Fitting a nanobody to an aromatic patch on a WYL domain-containing protein

A protein surface rich in phenylalanine and tyrosine poses a problem of shape. Its rings offer broad, greasy faces to bury but few hydrogen-bonding groups to fix a partner's orientation. The site considered here, on a WYL domain-containing protein from Enterobacterales, was of this kind: a largely helical aromatic patch with charged residues and loops around it.

The target sequence was: MLGSPSKRLEDLSLVQRDRLAYIDFRLYFFGEIGRPDLIERFGVAPAGATRDLALYREIVPHNITFDGSNKIYRIGQAFSPLF

The starting binder, a nanobody of 126 residues, was: QVQLQESGGGLVAAGGSLRLSCAASGNISSIRLMGWYRQAPGKERELVASINKYGVTIYADSVKGRFTISRDNAKNTVYLAMASLKPEDTAVYYCAAFVKPPGVYLKASTSYVDYWGQGTQVTVSS

In silico complex, binder last:
Amino acid sequence: MLGSPSKRLEDLSLVQRDRLAYIDFRLYFFGEIGRPDLIERFGVAPAGATRDLALYREIVPHNITFDGSNKIYRIGQAFSPLF
Amino acid sequence: QVQLQESGGGLVAAGGSLRLSCAASGNISSIRLMGWYRQAPGKERELVASINKYGVTIYADSVKGRFTISRDNAKNTVYLAMASLKPEDTAVYYCAAFVKPPGVYLKASTSYVDYWGQGTQVTVSS
Repeated sequence: MLGSPSKRLEDLSLVQRDRLAYIDFRLYFFGEIGRPDLIERFGVAPAGATRDLALYREIVPHNITFDGSNKIYRIGQAFSPLF
Repeated sequence: QVQLQESGGGLVAAGGSLRLSCAASGNISSIRLMGWYRQAPGKERELVASINKYGVTIYADSVKGRFTISRDNAKNTVYLAMASLKPEDTAVYYCAAFVKPPGVYLKASTSYVDYWGQGTQVTVSS
């Protein structure tokens, strides 16, 4: 559908890949992720967490949906793990 | 503590079908993921399919389109419907349950599986 997700990953640093892999993991294992999860896990600033989630959504938009009422991201029904 | 009991393995001709079952008992409310792994002789165990508690599934590329994982929450049972079977699918199939978060990478090794079943043999004759 979109360009190859694995090709998009080749340009990321190891640290960026770890953060995106954590989004991947939390969506599948817990069904949801928010900025606090990234901040707690990696110590990133809130703006950095926002950029990580936006990048993930850009690469694999079918994996993730935003629940505006609860301000949290939830697993998409067509989820396919990046990592 | 969780117990997993597989059933449904056997001998089948190439192109045939089988349905594996895995019944979970014990502290089942703690299970977040269940899945099927397989191990061919001389090879490492590999993920075949998994399903989370929201019904979302992951499949190995080698089985996409041929295998379907599903669950029956009332029976605490997970199924693997296998169609268009090939000799390469010959392996011992293991049910796996995850209670604790595994590693960060979802495609990663079996080292983080909390509970394994005893395994059921699937043999596909050519």

Residues are numbered sequentially along each chain, without an antibody numbering scheme. Every structure and outcome below was computed, and none was measured in a laboratory.

At the start, the binder's CDR1 and CDR2 loops gathered around target Tyr28, Phe29 and Phe30, while CDR3 covered target Phe25 and reached Asp18. In each round, a script mutated the baseline, meaning the best design so far, and the variant was compared with it. All mutations were in the binder.

Round 1 combined Ile58→Phe in CDR2 with Val104→Leu in CDR3, and was predicted to be severely damaging. Ile58 had rested on target Tyr28 and Pro81, and Val104 on target Ala21 and Tyr22. Both replacements kept the hydrophobic character but added bulk, so crowding was possible. The variant had no reliable pose in which to check this, and the baseline stayed.

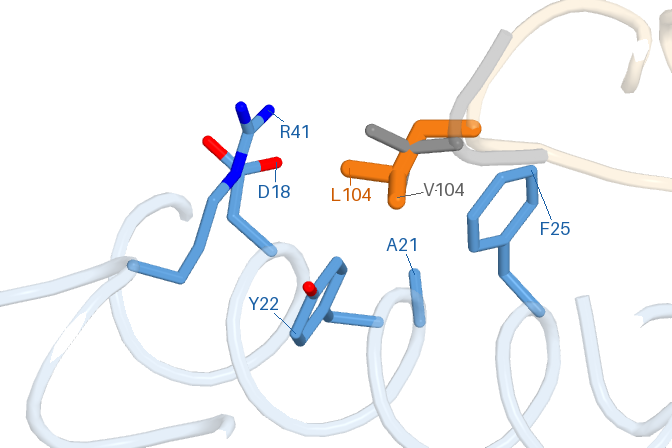
Val104→Leu near target Ala21 and Tyr22, with the old side chain in gray, the new one in orange and target residues in blue. Each close-up shows one of several predicted models, with close polar atoms joined by dashes; only those that persist from model to model count as bonds in the text.

In round 2, Val56→Leu, Gly103→Arg and Leu106→Met were together predicted to be highly damaging. Binder Val56 had hydrogen-bonded through its backbone to target Tyr28 and packed against Tyr28, Ile75 and Phe79. Leu106 had lain among target Asp24, Phe25, Tyr28, Phe79 and Pro81, whereas Gly103 only grazed Phe25. No dependable complex emerged, so the blame could not be divided.

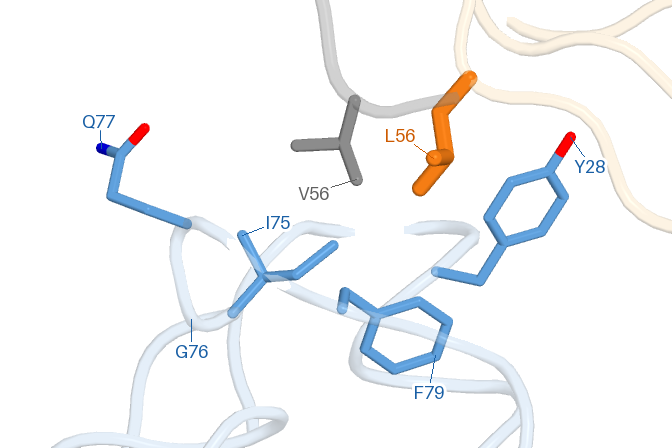
Val56→Leu beside target Tyr28, Ile75 and Phe79.

Round 3 introduced Ile58→Leu, Val104→Pro and Ala108→Leu, a set predicted to be advantageous. Leu58 kept the contacts with target Tyr28 and Pro81. Pro104 retained target Tyr22 and traded Ala21 for Arg41, and Leu108 reached target Phe29, where alanine had made no steady contact. Covering more aromatic surface and stiffening CDR3 may have outweighed the losses, which included the backbone hydrogen bond from binder Lys107 to target Phe83. All three mutations entered the baseline.

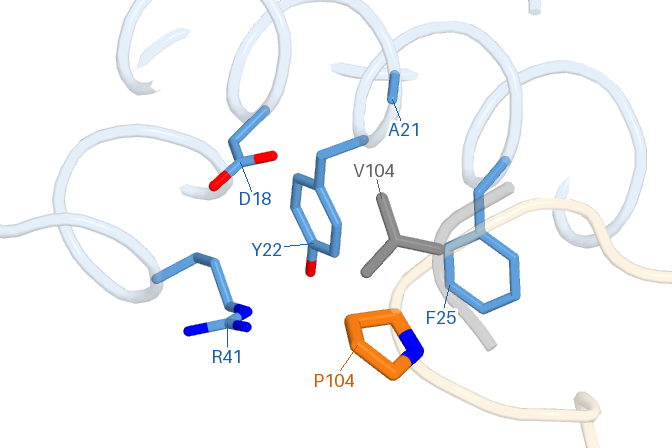
Val104→Pro near target Ala21, Tyr22 and Arg41.

The mutations of round 4, Gly103→Val and Leu108→Ile, were predicted to be strongly damaging. Neither new residue held a steady contact: the light touch on target Phe25 and the packing on Phe29 both vanished. Binder Leu106 also left target Phe25 and Tyr28. Valine and isoleucine branch next to the backbone, and one or both may have reshaped the loop.

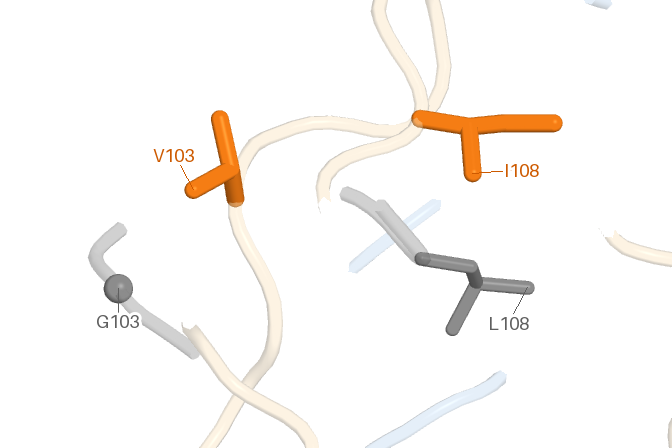
Leu108→Ile and Gly103→Val, with the old binder laid onto the new pose and no target residue near enough to draw.

Round 5 paired Pro102→Ile with Tyr105→Lys, and the prediction was again severely damaging. Ile102 packed on target Phe29 as proline had. Tyr105 had lain against target Asp18 and Ala21, and lysine kept Ala21 while forming a salt bridge with Asp18. These contacts did not explain the decline, though losing proline's constraint on the backbone might have.

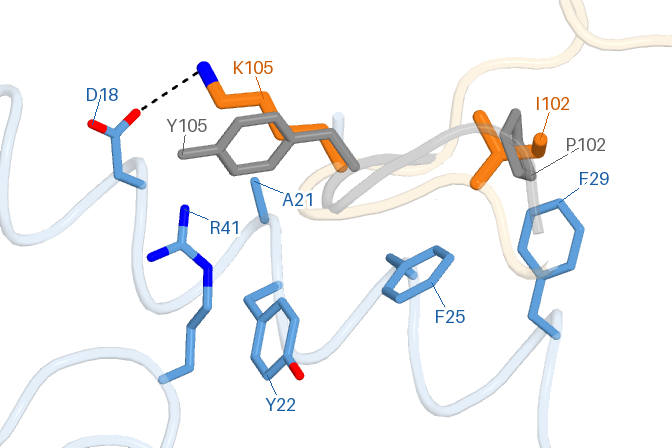
Tyr105→Lys and Pro102→Ile with target Asp18, Ala21, Phe25 and Phe29.

For round 6, Pro101→Thr with Gly103→Phe was predicted to be damaging. Pro101 had packed on target Phe25 and Phe30, but the more polar threonine merely brushed Phe29. Phe103, for all its size, touched target Phe25 as lightly as glycine had. The variant thus seemed to give up useful packing for little return.

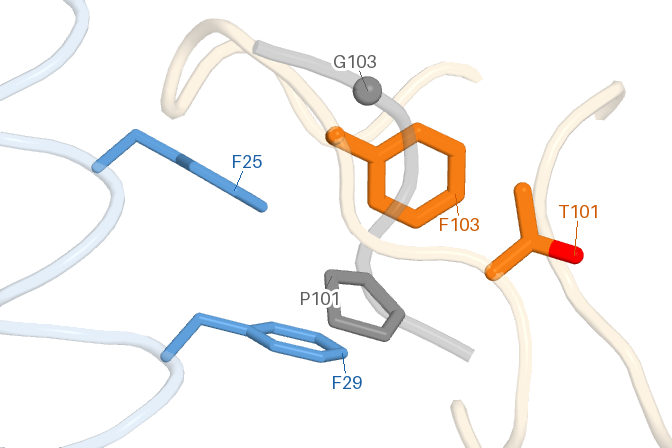
Pro101→Thr and Gly103→Phe near target Phe25 and Phe29, with the old binder laid onto the new pose.

Round 7 tried Leu58→Arg and Tyr105→Leu, also predicted to be damaging. Arg58 still packed on target Tyr28 and Pro81 and added a hydrogen bond to the backbone of Phe83. Leu105, which had no polar group to offer target Asp18, lost both that residue and Ala21. CDR3 gained some aromatic contacts elsewhere, but binder Tyr54 left target Phe30 and binder Val56 left Ile75, suggesting a shift of the whole interface.

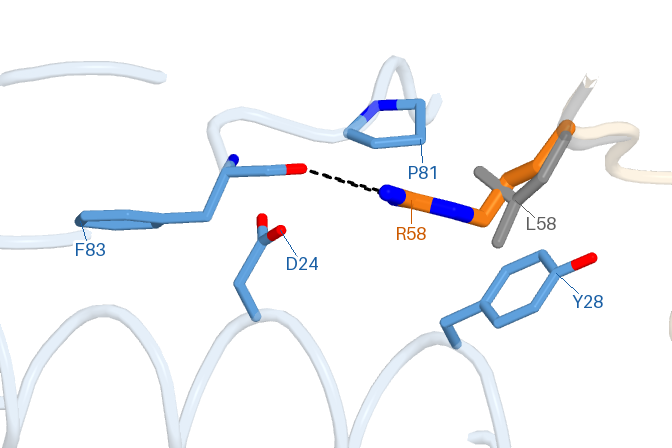
Leu58→Arg near target Tyr28, Pro81 and Phe83, with the old binder laid onto the new pose.

Phe98→Tyr and Pro104→Lys, in round 8, were predicted to be very damaging. Tyr98 preserved the packing on target Phe29. Pro104 had rested on target Tyr22 and Arg41, whereas lysine barely reached Arg41, whose positive charge may have repelled it. Binder Pro101 also lost target Phe25, and binder Tyr105 lost Asp18, as might follow from a looser loop.

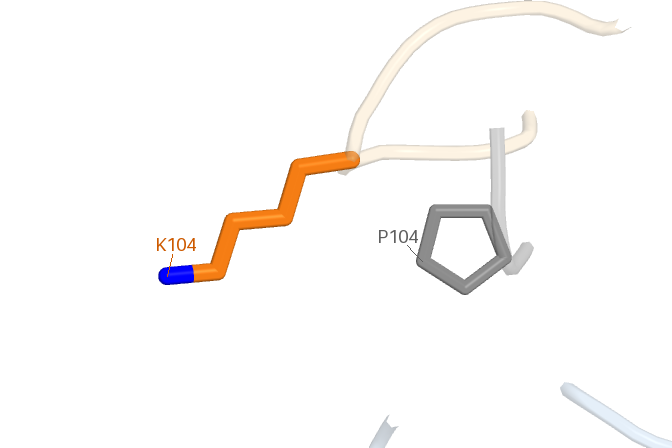
Pro104→Lys, with the old binder laid onto the new pose and no target residue near enough to draw.

Round 9 joined Leu33→Asp in CDR1 to Pro102→Phe, with a heavily damaging result predicted. Leu33 had packed on target Tyr28 and Phe29, and Pro102 on Phe29. The variant could not be placed with confidence. Burying a carboxylate against aromatic rings is costly because it must shed water, although the second mutation could equally have been responsible.

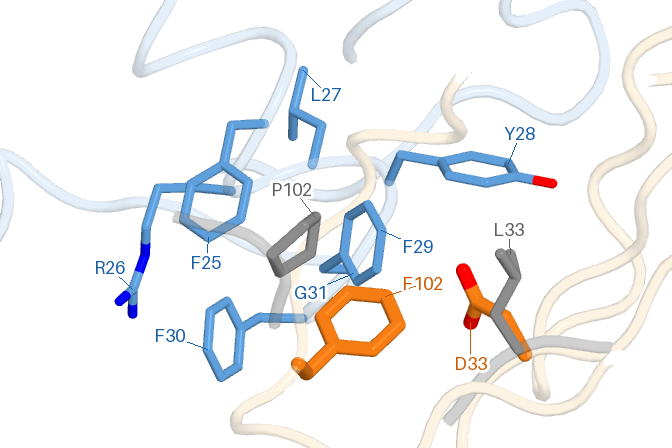
Pro102→Phe and Leu33→Asp near target Phe25, Tyr28 and Phe29, with the variant laid onto the earlier design's pose.

In round 10, Tyr54→Pro and Tyr105→Lys were predicted to be advantageous, and both were carried forward. Tyr54 had hydrogen-bonded to the backbone of target Phe30 and packed on Phe30, Gly31 and Ile75. Proline kept only Ile75, so any benefit from it may have lain in stiffening CDR2. Lys105 replaced tyrosine's packing on target Asp18 with a salt bridge and kept Ala21. Since the same lysine had appeared in round 5, that earlier decline pointed toward Pro102→Ile.

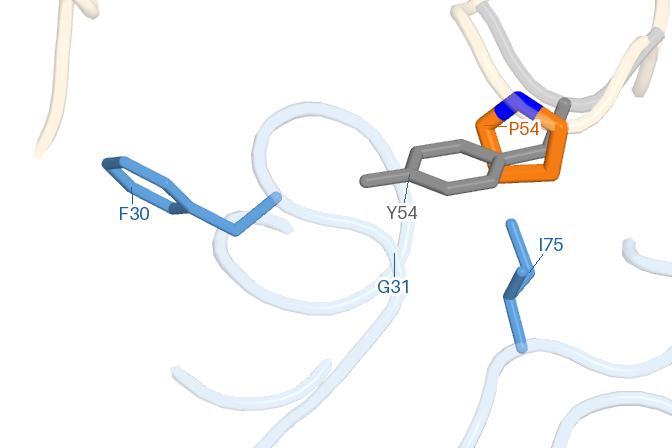
Tyr54→Pro beside target Phe30, Gly31 and Ile75.

Round 11 made Leu33→Val and Gly103→Ser, a pair predicted to be advantageous. Leu33 by then touched only target Tyr28, while the shorter valine met both Tyr28 and Phe29. Serine turned glycine's glancing contact with target Phe25 into packing. Binder Leu106 gained target Phe79, although binder Ser50 lost its backbone hydrogen bond to Tyr28. The nanobody appeared to sit more snugly on the rings, and this variant became the baseline.

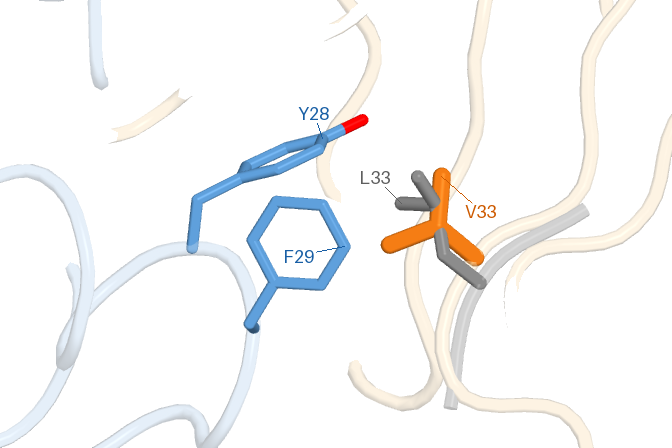
Leu33→Val against target Tyr28 and Phe29.

Round 12 restored two starting residues, through Leu58→Ile and Lys105→Tyr, and added Pro102→Gly. The combination was predicted to be strongly damaging. Ile58 kept target Tyr28 and Pro81. Tyr105 hydrogen-bonded to target Asp18 and packed on Ala21, improving on a lysine that now only skimmed Asp18 and Phe25. Gly102, however, lost proline's hold on target Phe25 and Phe29, and binder Ser103 also left Phe25, making the flexible glycine the likeliest cause.

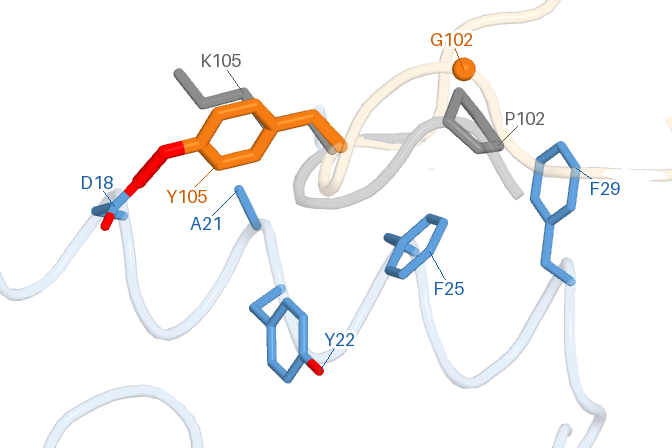
Lys105→Tyr and Pro102→Gly with target Asp18, Ala21, Phe25 and Phe29.

A severely damaging outcome was predicted for round 13, which combined Val56→Gln and Ser103→Leu. Val56 had nestled among target Tyr28, Ile75, Gln77 and Phe79, and Ser103 against Phe25. No trustworthy pose remained. A longer, polar side chain may have suited that mostly hydrophobic recess poorly, or leucine may have overfilled the space by Phe25.

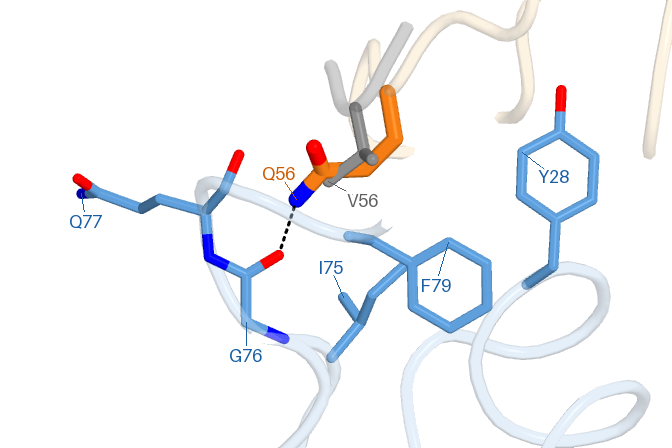
Val56→Gln among target Tyr28, Ile75, Gln77 and Phe79.

Round 14 brought Pro102→Gly together with Leu106→Val and was predicted to be highly damaging. Leu106 had spanned target Asp24, Phe25, Tyr28, Phe29, Phe79 and Pro81, but valine only grazed Phe25, perhaps being too short for the pocket. Gly102 exchanged packing on target Phe25 and Phe29 for a faint touch on Phe30, and binder Ser103 again lost Phe25.

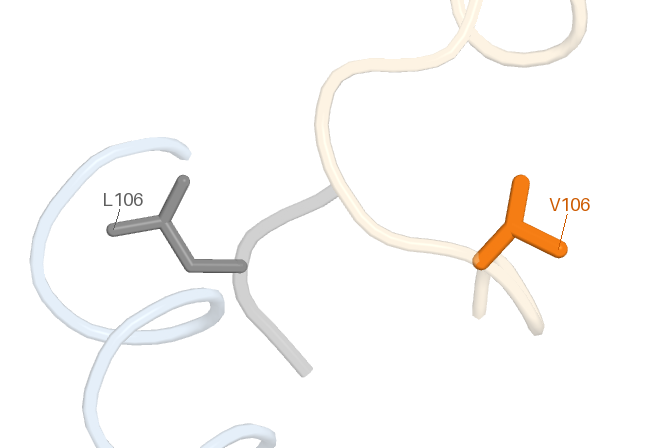
Leu106→Val, with the old binder laid onto the new pose and no target residue near enough to draw.

In round 15, Val56→Leu, Pro102→Phe and Ser103→Trp were predicted to be very damaging. Each enlarged a residue that already touched the target, Val56 in the recess by Tyr28 and the other two against Phe25. The model settled on no credible arrangement. Crowding was a reasonable inference, since aromatic side chains help on an aromatic surface only where they have room.

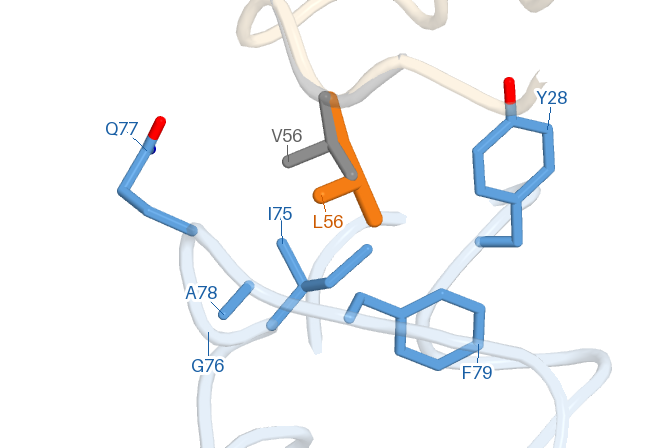
Val56→Leu near target Tyr28, Ile75 and Phe79, with the variant laid onto the earlier design's pose.

Leu58→Phe and Leu106→Glu made up round 16, predicted to be severely damaging. Both leucines had packed on target Tyr28 and Pro81, and the variant had no reliable pose. In the old geometry, glutamate would have buried a negative charge among rings and close to target Asp24. Phenylalanine at binder position 58 had also accompanied the loss of a pose in round 1.

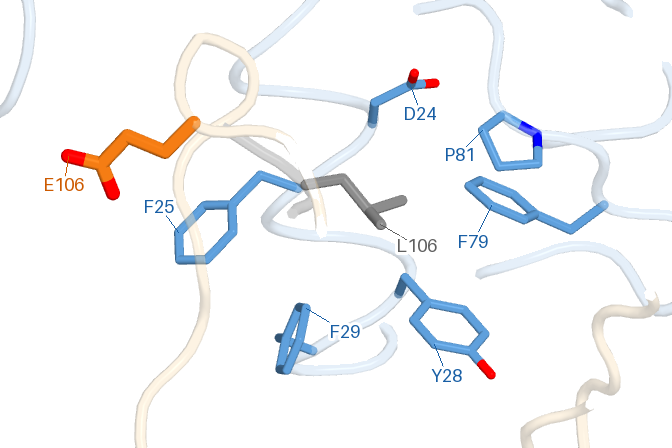
Leu106→Glu among target Asp24, Phe25, Tyr28 and Phe79, with the variant laid onto the earlier design's pose.

Round 17 tested Ser50→Arg and Pro102→Arg, which were predicted to be strongly damaging. Ser50 had hydrogen-bonded to target Tyr28, and Pro102 had packed on target Phe25 and Phe29. No convincing complex formed in the model, plausibly because long, charged side chains could not fit where these compact ones had sat.

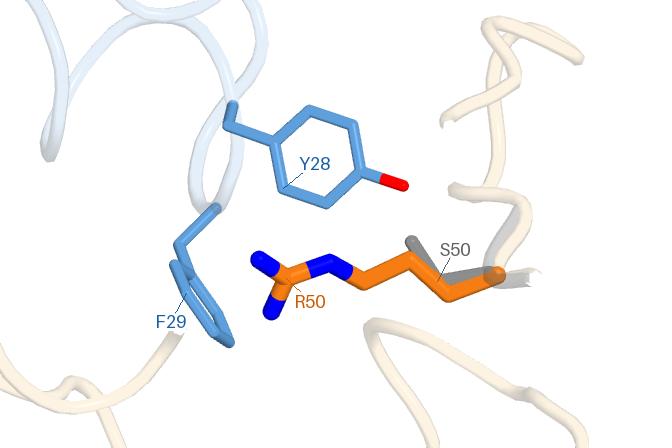
Ser50→Arg near target Tyr28 and Phe29, with the variant laid onto the earlier design's pose.

The best design overall was therefore that of round 11, which carried Leu33→Val, Tyr54→Pro, Ile58→Leu, Gly103→Ser, Val104→Pro, Tyr105→Lys and Ala108→Leu. Together these were predicted to be highly advantageous relative to the start, and the interface was modelled with confidence.

Its sequence was: QVQLQESGGGLVAAGGSLRLSCAASGNISSIRVMGWYRQAPGKERELVASINKPGVTLYADSVKGRFTISRDNAKNTVYLAMASLKPEDTAVYYCAAFVKPPSPKLKLSTSYVDYWGQGTQVTVSS

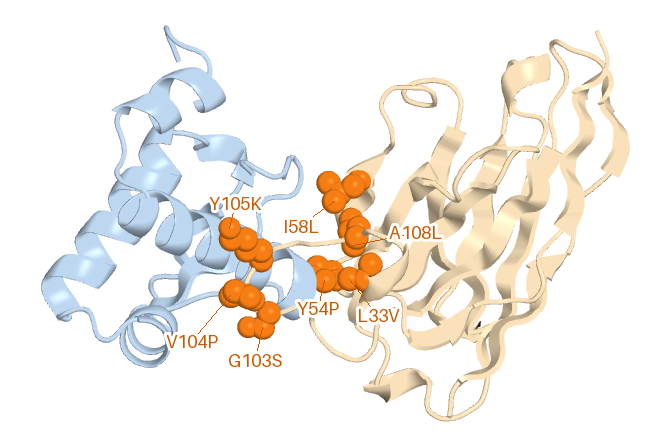
The whole final complex, with the target in pale blue, the binder in pale orange and the side chains that differ from the start as orange spheres.

The predictions favored a binder that enclosed target Phe25, Tyr28 and Phe29 with compact, mostly nonpolar side chains. Binder Leu106 lay at the center, supported by Val33 and Leu108 on target Tyr28 and Phe29, and by Phe98 on Phe29. Val56 and Leu58 bridged target Tyr28 to Phe79 and Pro81, respectively. Binder Ser50, Asn52 and the backbone of Val56 supplied the hydrogen bonds to target Tyr28.

They also favored prolines at binder positions 101, 102 and 104, with a small residue such as serine at 103. Every variant that replaced Pro102, or put something larger than serine at 103, fared worse. At the edges, proline suited binder position 54, and position 105 accommodated tyrosine or lysine, both able to interact with target Asp18, although that contact was faint in the final design.

The changes to avoid, by these predictions, were charges at binder positions 33, 50 and 106, extra bulk at 56, an aromatic ring at 58, a shorter side chain at 106, and the loss of a CDR3 proline. Because mutations always came in groups, these preferences were inferred from patterns across rounds, and none was established for a single residue alone.